Interviewer: The target is a Succiniclasticum transposase/invertase (TIGR01784 family), or possibly one domain of it: MTWEMDLKIIQEDAEKKGEKRGEKKGRLAGKKEKAIEIAKSLKEKGKLSDYEIAEVTALPLREVAAL

The starting minibinder is: MSSSSSKLLAELMKLFKRLIDAYVDNDKKAAKKLKKKLKKAEKEVKKAKGVDDATKKRIIDAIKALIDVAEDFLKSNS

Structure prediction before any mutation:
């Protein structure tokens, strides 16, 4: 409950400030690149399956498997 | 099979998305707050009912990996 409220506040604040033009183009590319970096780190730890990594990172399963 | 484990994973995905946003926006204040939330989430998962121990361990390992990512970000470019 408290955890979800705190997440919601952070999300709402970012939405209010992040609606400026131009920021979105670089952010989408950076988000994908960072998600891949994290997926690689999770694969190296060896504690999660490719399916679980794909779920957490929101990456396609076959992209996670190819890492 | 537990709907509780699905909810825990969904919440973890939302935290991950917020951590990525903080990283892309170079917002270290947000990353610090998210690290605290991730540690809180780890404690909540340990207490969760209706989730088997193997599933809890996997979710906790994912949370710990995200904490490592947040710590890495906080240390970089400082």
């Amino acid at each position: 409950m408290t955890w979800e409220m705190d997440l919601k506040i952070i999300q709402e604040d970012a939405e209010k400030k992040g609606e400026k033009r131009g920021e979105k183009k670089g952010r989408l590319a950076g988000k994908k690149e960072k998600a891949i970096e994290i997926a690689k780190s999770l694969k190296e730890k060896g504690k999660l399956s490719d399916y679980e990594i794909a779920e957490v990172t929101a990456l396609p399963l076959r992209e996670v498997a190819a890492l | 099979m537990s709907s509780s484990s699905s909810k825990l994973l969904a919440e973890l995905m939302k935290l991950f998305k917020r951590l990525i946003d903080a990283y892309v926006d170079n917002d270290k204040k947000a990353a610090k707050k998210l690290k605290k939330k991730l540690k809180k989430a780890e404690k909540e998962v340990k207490k969760a009912k209706g989730v088997d121990d193997a599933t809890k361990k996997r979710i906790i390992d994912a949370i710990k990996a995200l904490i490592d990512v947040a710590e890495d970000f906080l240390k970089s470019n400082s």

All structures and binding effects here are computed predictions, not laboratory measurements.

The first trial changes binder helices 1, 2 and 3. Would R18->Q/K37->R/E44->L/R58->I hurt how it sticks to the target?

Designer: The starting design has no reliable placement on the target, so the old residues' contacts are unknown. But no, likely no real effect is predicted. The variant also lacks a placement, and the start remains the incumbent, our best design so far.

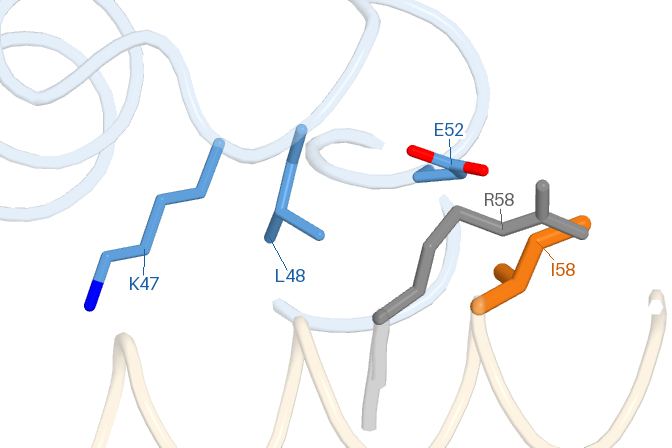
Binder swap R58->I with target K47, L48 and E52; the old side chain is gray, the new one orange and target residues blue. Only one of the repeated predictions is pictured each time, with dashes for its possible hydrogen bonds; a bond that most other predictions lack is treated as absent in the text.

Interviewer: Compare L9->Y/L15->F/I20->D, all in helix 1, with the incumbent: which binds more tightly?

Designer: The incumbent is predicted to. Aspartate puts a charge where a hydrophobic side chain was, which may be costly, but the two new aromatic rings could also be responsible.

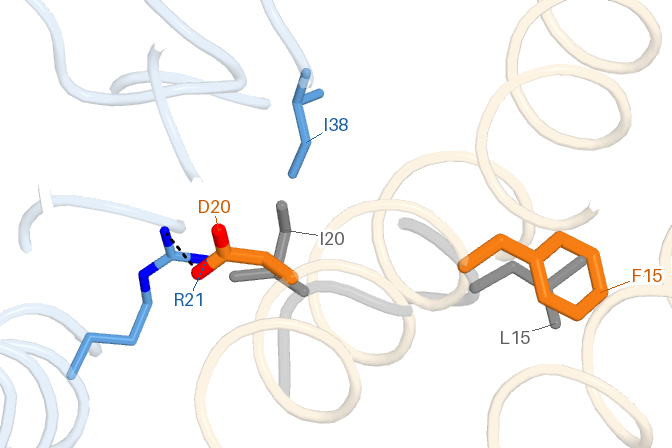
Binder swaps I20->D/L15->F with target R21 and I38.

Interviewer: Would F16->M/E44->Y, in helices 1 and 2, outcompete the incumbent?

Designer: Plausibly not; they look evenly matched in the predictions. Methionine keeps binder position 16 hydrophobic, which may be why it is tolerated.

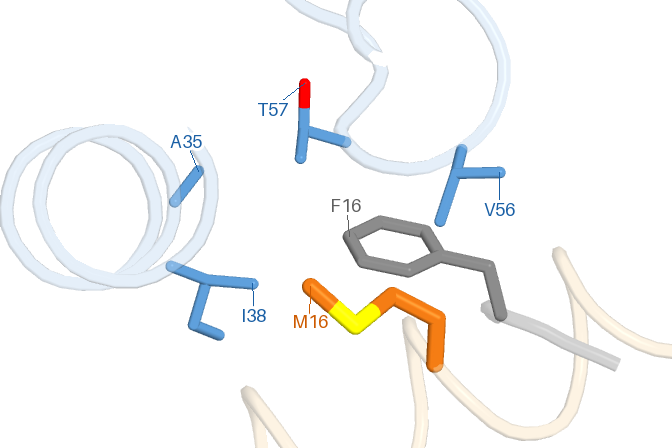
Binder swap F16->M with target A35, I38, V56 and T57.

Interviewer: Would A41->Q/R58->S, in helices 2 and 3, hurt binding?

Designer: No, no real effect is expected. Adding an amide and removing a positive charge leaves the binder's placement unresolved.

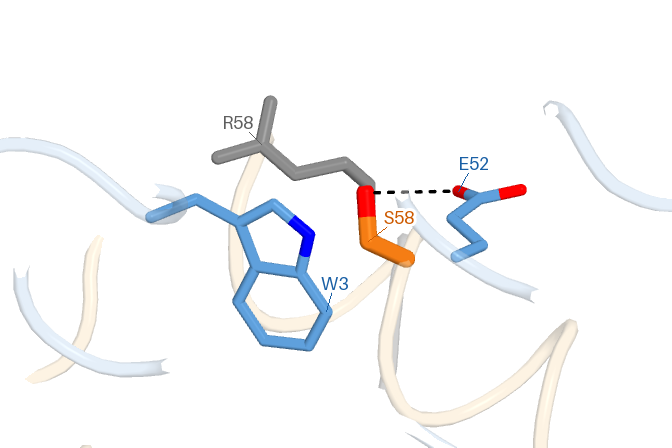
Binder swap R58->S with target W3 and E52.

Interviewer: Which holds the target more tightly, the incumbent or E11->S/F16->H in helix 1?

Designer: The incumbent, as modelled. Histidine is more polar than phenylalanine, and serine favors helices less than glutamate does. Either could matter.

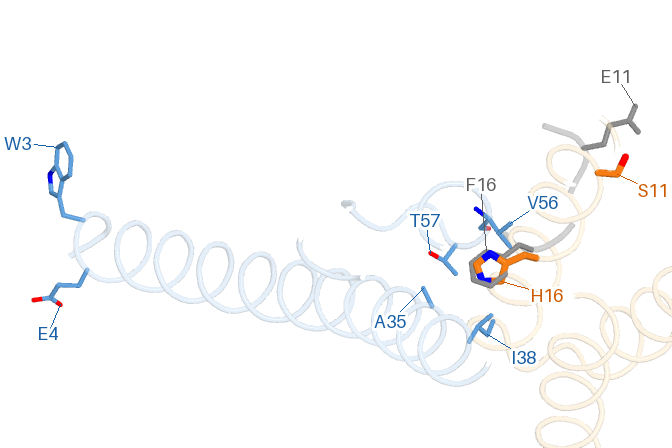
Binder swaps F16->H/E11->S with target W3, E4, A35, I38, V56 and T57.

Interviewer: Would E11->M/R18->D/K37->N/E44->Q, across helices 1 and 2, beat the incumbent to the target?

Designer: Plausibly not; the computed result is about even. Four charged residues change, suggesting that this design depends little on them as a set.

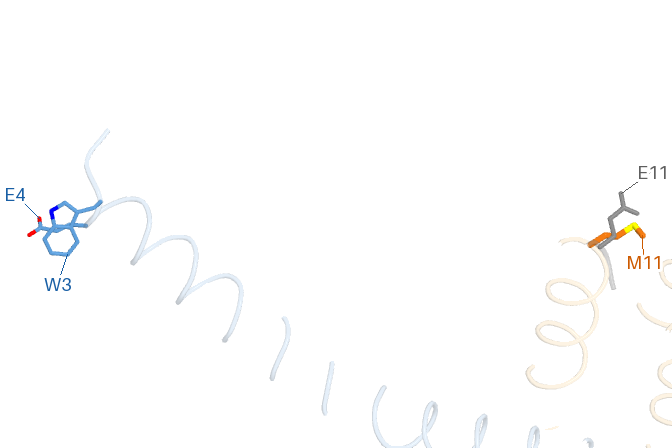
Binder swap E11->M with target W3 and E4.

Interviewer: Would F16->H/L34->P, in the same two helices, weaken binding?

Designer: Yes, it's predicted to hurt. Proline may disrupt helix 2. Histidine at binder position 16 also appears in a second losing variant, though never alone.

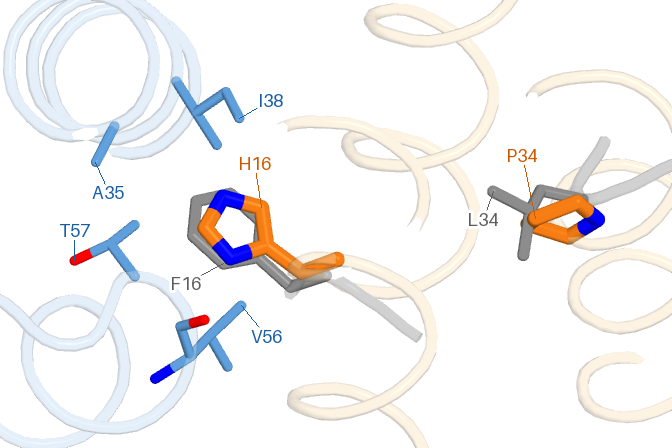
Binder swaps F16->H/L34->P with target A35, I38, V56 and T57.

Interviewer: Compare F16->R/Y23->E/K37->A/K57->R, spanning all three helices, with the incumbent. Which binds more tightly?

Designer: The incumbent is expected to. Two aromatic residues in helix 1 become charged, perhaps spoiling a hydrophobic surface, but there are no dependable contacts to confirm that.

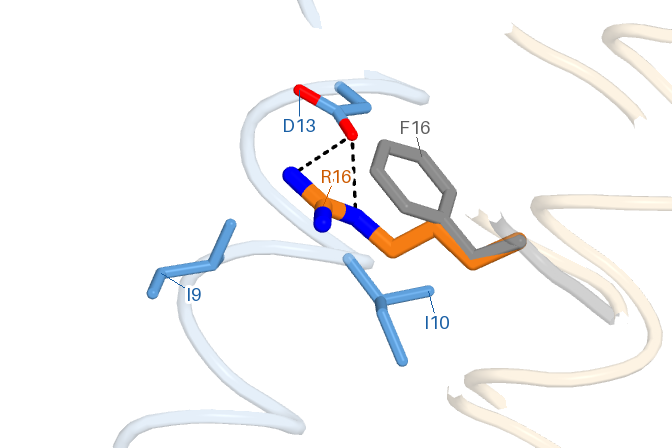
Binder swap F16->R with target I9, I10 and D13.

Interviewer: Would D68->P, in helix 3, outcompete the incumbent?

Designer: Plausibly not; they are predicted to be about level. Proline usually strains a helix, but a design with no settled placement may have little to lose.

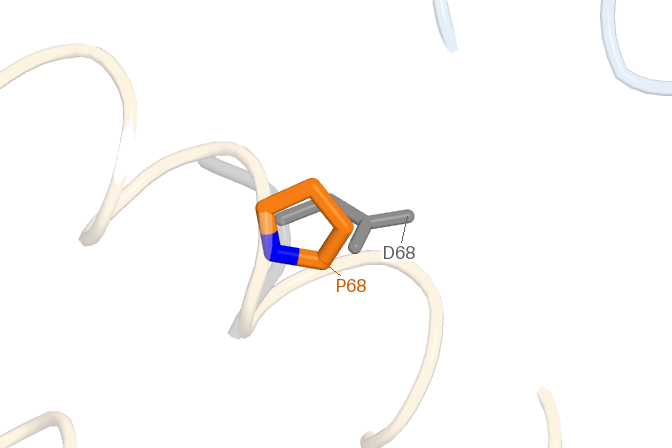
Binder swap D68->P, with no target residue close enough to draw.

Interviewer: Would F16->V/D21->Y/V24->S, in helix 1, hurt the binder's hold?

Designer: No, the predictions show no real effect. Variants with methionine or valine at binder position 16 hold level, while those with histidine or arginine lose. That suggests a hydrophobic preference, although each carries other swaps.

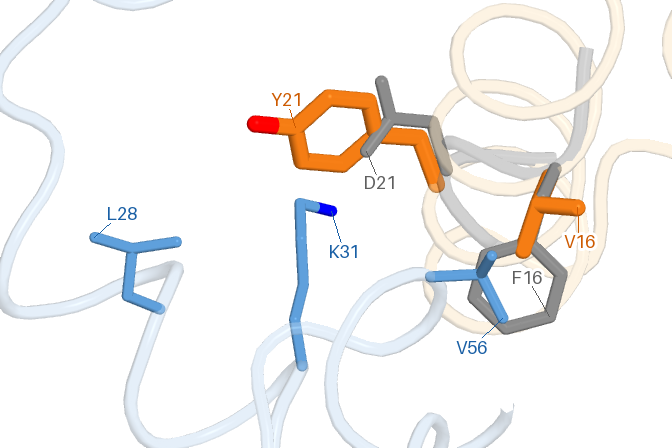
Binder swaps F16->V/D21->Y with target L28, K31 and V56.

Interviewer: M13->Q/D68->E changes helices 1 and 3, where the old contacts are still unknown. Which binds more tightly, variant or incumbent?

Designer: The variant is predicted to, and it becomes the incumbent. The binder now has a definite placement. Its Q13 hydrogen-bonds to the backbone of target E55 and rests against E55 and V56. Binder E68 lies against target K45 and forms salt bridges with K45 and K47. Glutamine supplies a hydrogen-bond donor that methionine lacks, and glutamate reaches farther than aspartate. Either or both may anchor the binder.

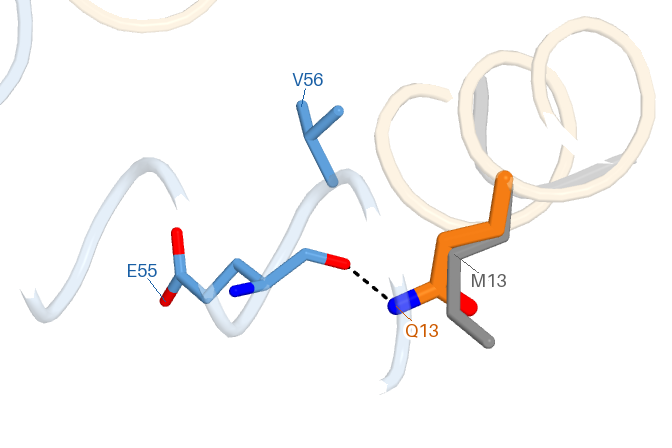
Binder swap M13->Q with target E55 and V56.

Interviewer: Binder A62, in helix 3, touches target L48. Would A62->P outcompete the new incumbent?

Designer: Plausibly not; the modelled pair look evenly matched. Proline touches target L48 and V56, while binder R58 stops packing against target E52. Those changes may offset each other. Alanine stays.

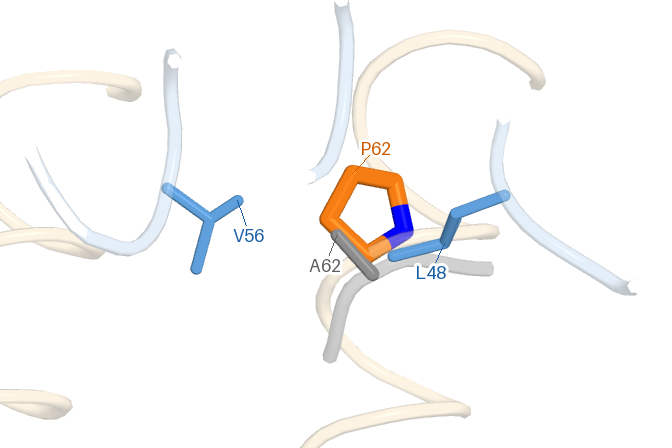
Binder swap A62->P with target L48 and V56.

Interviewer: Binder R58, also in helix 3, lies against target E52 and forms salt bridges with E52 and E55. Would R58->T hurt?

Designer: No, little effect is predicted, so arginine stays. Threonine loses the bridges but still touches target E52, and binder I20 gains contact with target I38. The bridges may be worth little, as is common where water competes for the charges.

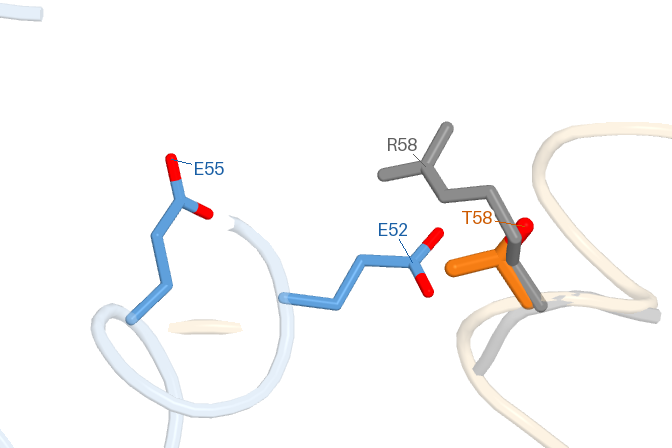
Binder swap R58->T with target E52 and E55.

Interviewer: Binder M1, in the loop that starts the chain, has no lasting target contact. Which binds more tightly, M1->A or the incumbent?

Designer: Neither; their predicted binding looks equivalent. Alanine makes no lasting contact either, which probably explains it, and the swap is not kept.

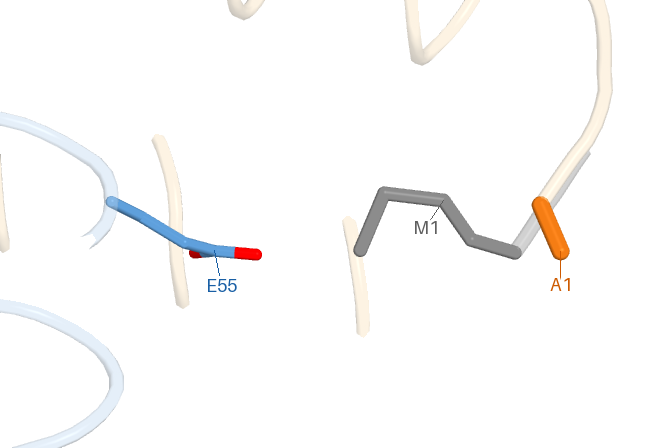
Binder swap M1->A with target E55.

Interviewer: In helix 1, binder I20 touches target K31, K34 and A35. In helix 3, binder L66 touches target V56, and binder V69 meets target I38. Would I20->V/L66->E/V69->I outcompete the incumbent?

Designer: No, it is predicted to lose, and its placement becomes uncertain. The likeliest cause is L66->E, since burying a charge against a hydrophobic patch is costly. The other swaps are conservative, but this trial doesn't separate the three.

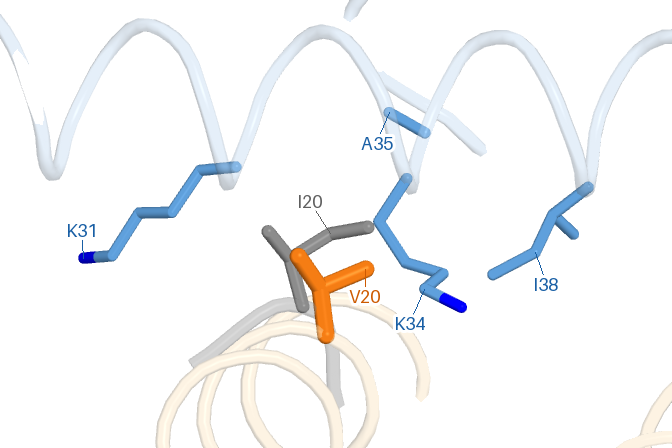
Binder swap I20->V with target K31, K34, A35 and I38.

Interviewer: Binder A65, in helix 3, touches target L48. Would A65->L hurt binding?

Designer: No, it's predicted to help, actually, and it joins the incumbent. Leucine reaches target S41, L42 and K45, probably filling space that alanine leaves empty. Binder R58 also gains contact with target L48. The improvement comes despite lost packing between binder I20, L66 and E68 and target A35, V56 and K45, respectively.

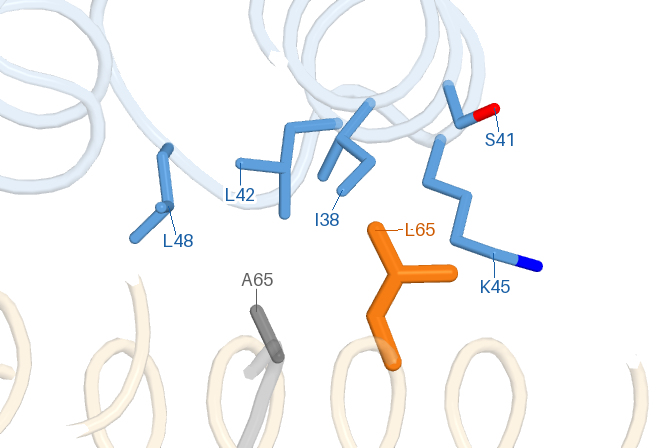
Binder swap A65->L with target I38, S41, L42, K45 and L48.

Interviewer: Along helix 1, binder I20 touches target K31 and K34, binder Y23 meets target K34, and binder V24 meets target R27 and K31. Which binds more tightly, I20->V/Y23->F/V24->L or the incumbent?

Designer: The variant, by prediction, so all three swaps carry forward. Each position keeps its partners and adds one: binder V20 gains target A35, binder F23 gains target I38, and binder L24 gains target G30. Glycine has no side chain, so it plausibly leaves room for the longer leucine. The trio may fit this target helix more closely, though no single swap can take the credit.

Elsewhere, binder A62 gains target V56 and binder L65 gains target K47, while binder F16 loses target V56. Binder R58 leaves target L48 and trades its salt bridge with target E52 for one with E55.

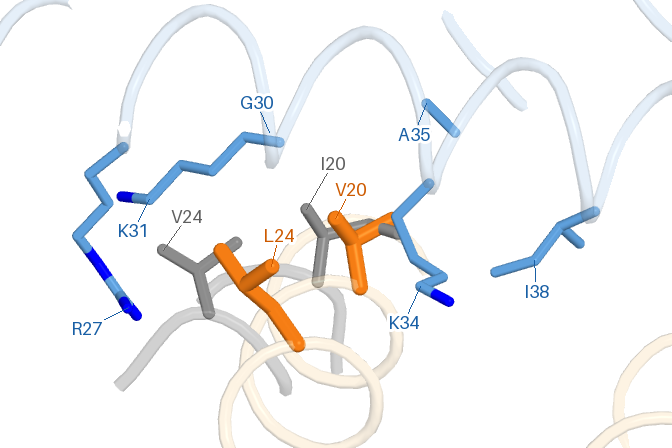
Binder swaps I20->V/V24->L with target R27, G30, K31, K34, A35 and I38.

Interviewer: Besides that bridge, binder R58 still rests against target E52. Its helix 3 neighbor D61 only grazes target L48. Would R58->T/D61->T outcompete the incumbent?

Designer: Yes, the predictions suggest it would, and it takes over. Binder T58 touches and hydrogen-bonds to target E52, while binder T61 sits against target K47 and L48. Threonine's methyl group probably suits that leucine better than aspartate's charge does. R58->T alone makes little difference in an earlier incumbent, which points to D61->T or the combination.

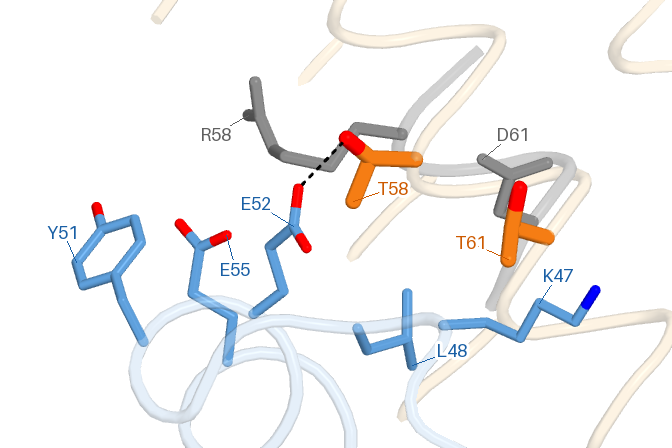
Binder swaps R58->T/D61->T with target K47, L48, Y51, E52 and E55.

Interviewer: Binder S5 and S6 in helix 1, N26 in a loop and A70 in helix 3 make no consistent target contact. Would S5->A/S6->R/N26->K/A70->I hurt binding?

Designer: No, it's expected to help, actually, and the swaps are kept. The new residues make no consistent contact either, and binder V69 loses target I38, so the contacts don't explain the gain. A steadier binder fold is one possibility.

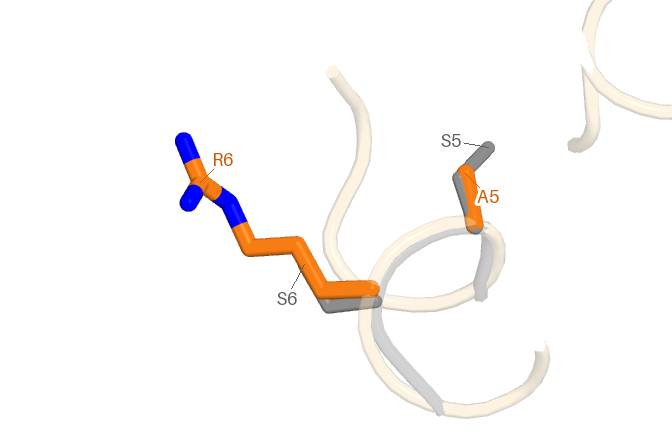
Binder swaps S5->A/S6->R, with no target residue close enough to draw.

Interviewer: Which design is best overall?

Designer: That last incumbent, which has a confidently modelled interface and is predicted to bind far better than the start: MSSSARKLLAELQKLFKRLVDAFLDKDKKAAKKLKKKLKKAEKEVKKAKGVDDATKKTIITAIKLLIEVIEDFLKSNS

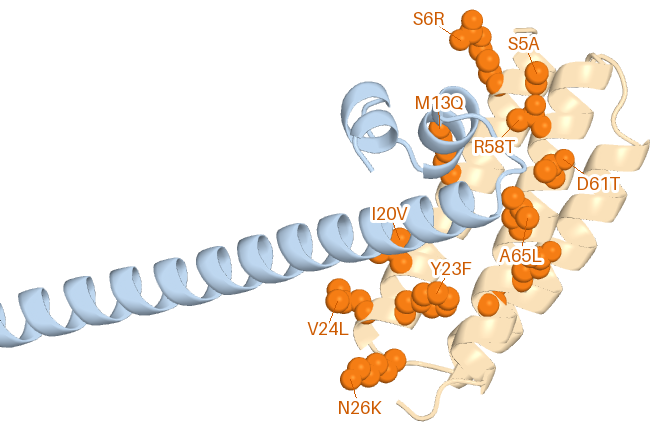
The whole final complex, with the target pale blue, the binder pale orange and side chains that differ from the start as orange spheres.

Interviewer: What does this target want from a binder?

Designer: The predictions favor a hydrophobic face built from binder helices 1 and 3. On helix 1, binder F16 covers target A35, I38 and T57, while binder L9 and L12 meet target E55 and V56, respectively. A compact V20, aromatic F23 and longer L24 on the binder follow the target helix from R27 to I38. On helix 3, binder position 65 favors leucine over alanine, contacting target L42, K45, K47 and L48. Binder L66 also touches target L42, and binder A62 meets target V56.

Around that face, the favored design uses neutral polar side chains: binder Q13 for the backbone of target E55, binder T58 for target E52, and binder T61 beside target K47 and L48. Acids meet the target's positive charges. Binder D21 pairs with target R27 and K31, binder D25 with target R27, and binder E68 and D72 with target K45. Several of these positions are never varied, so their roles rest on the modelled structure alone.

The predictions disfavor variants with histidine or arginine at binder position 16, acids at 20, 23 or 66, or proline at 34. Those warnings all come from combined swaps, but together they favor intact helices, a nonpolar center and charges kept at the rim.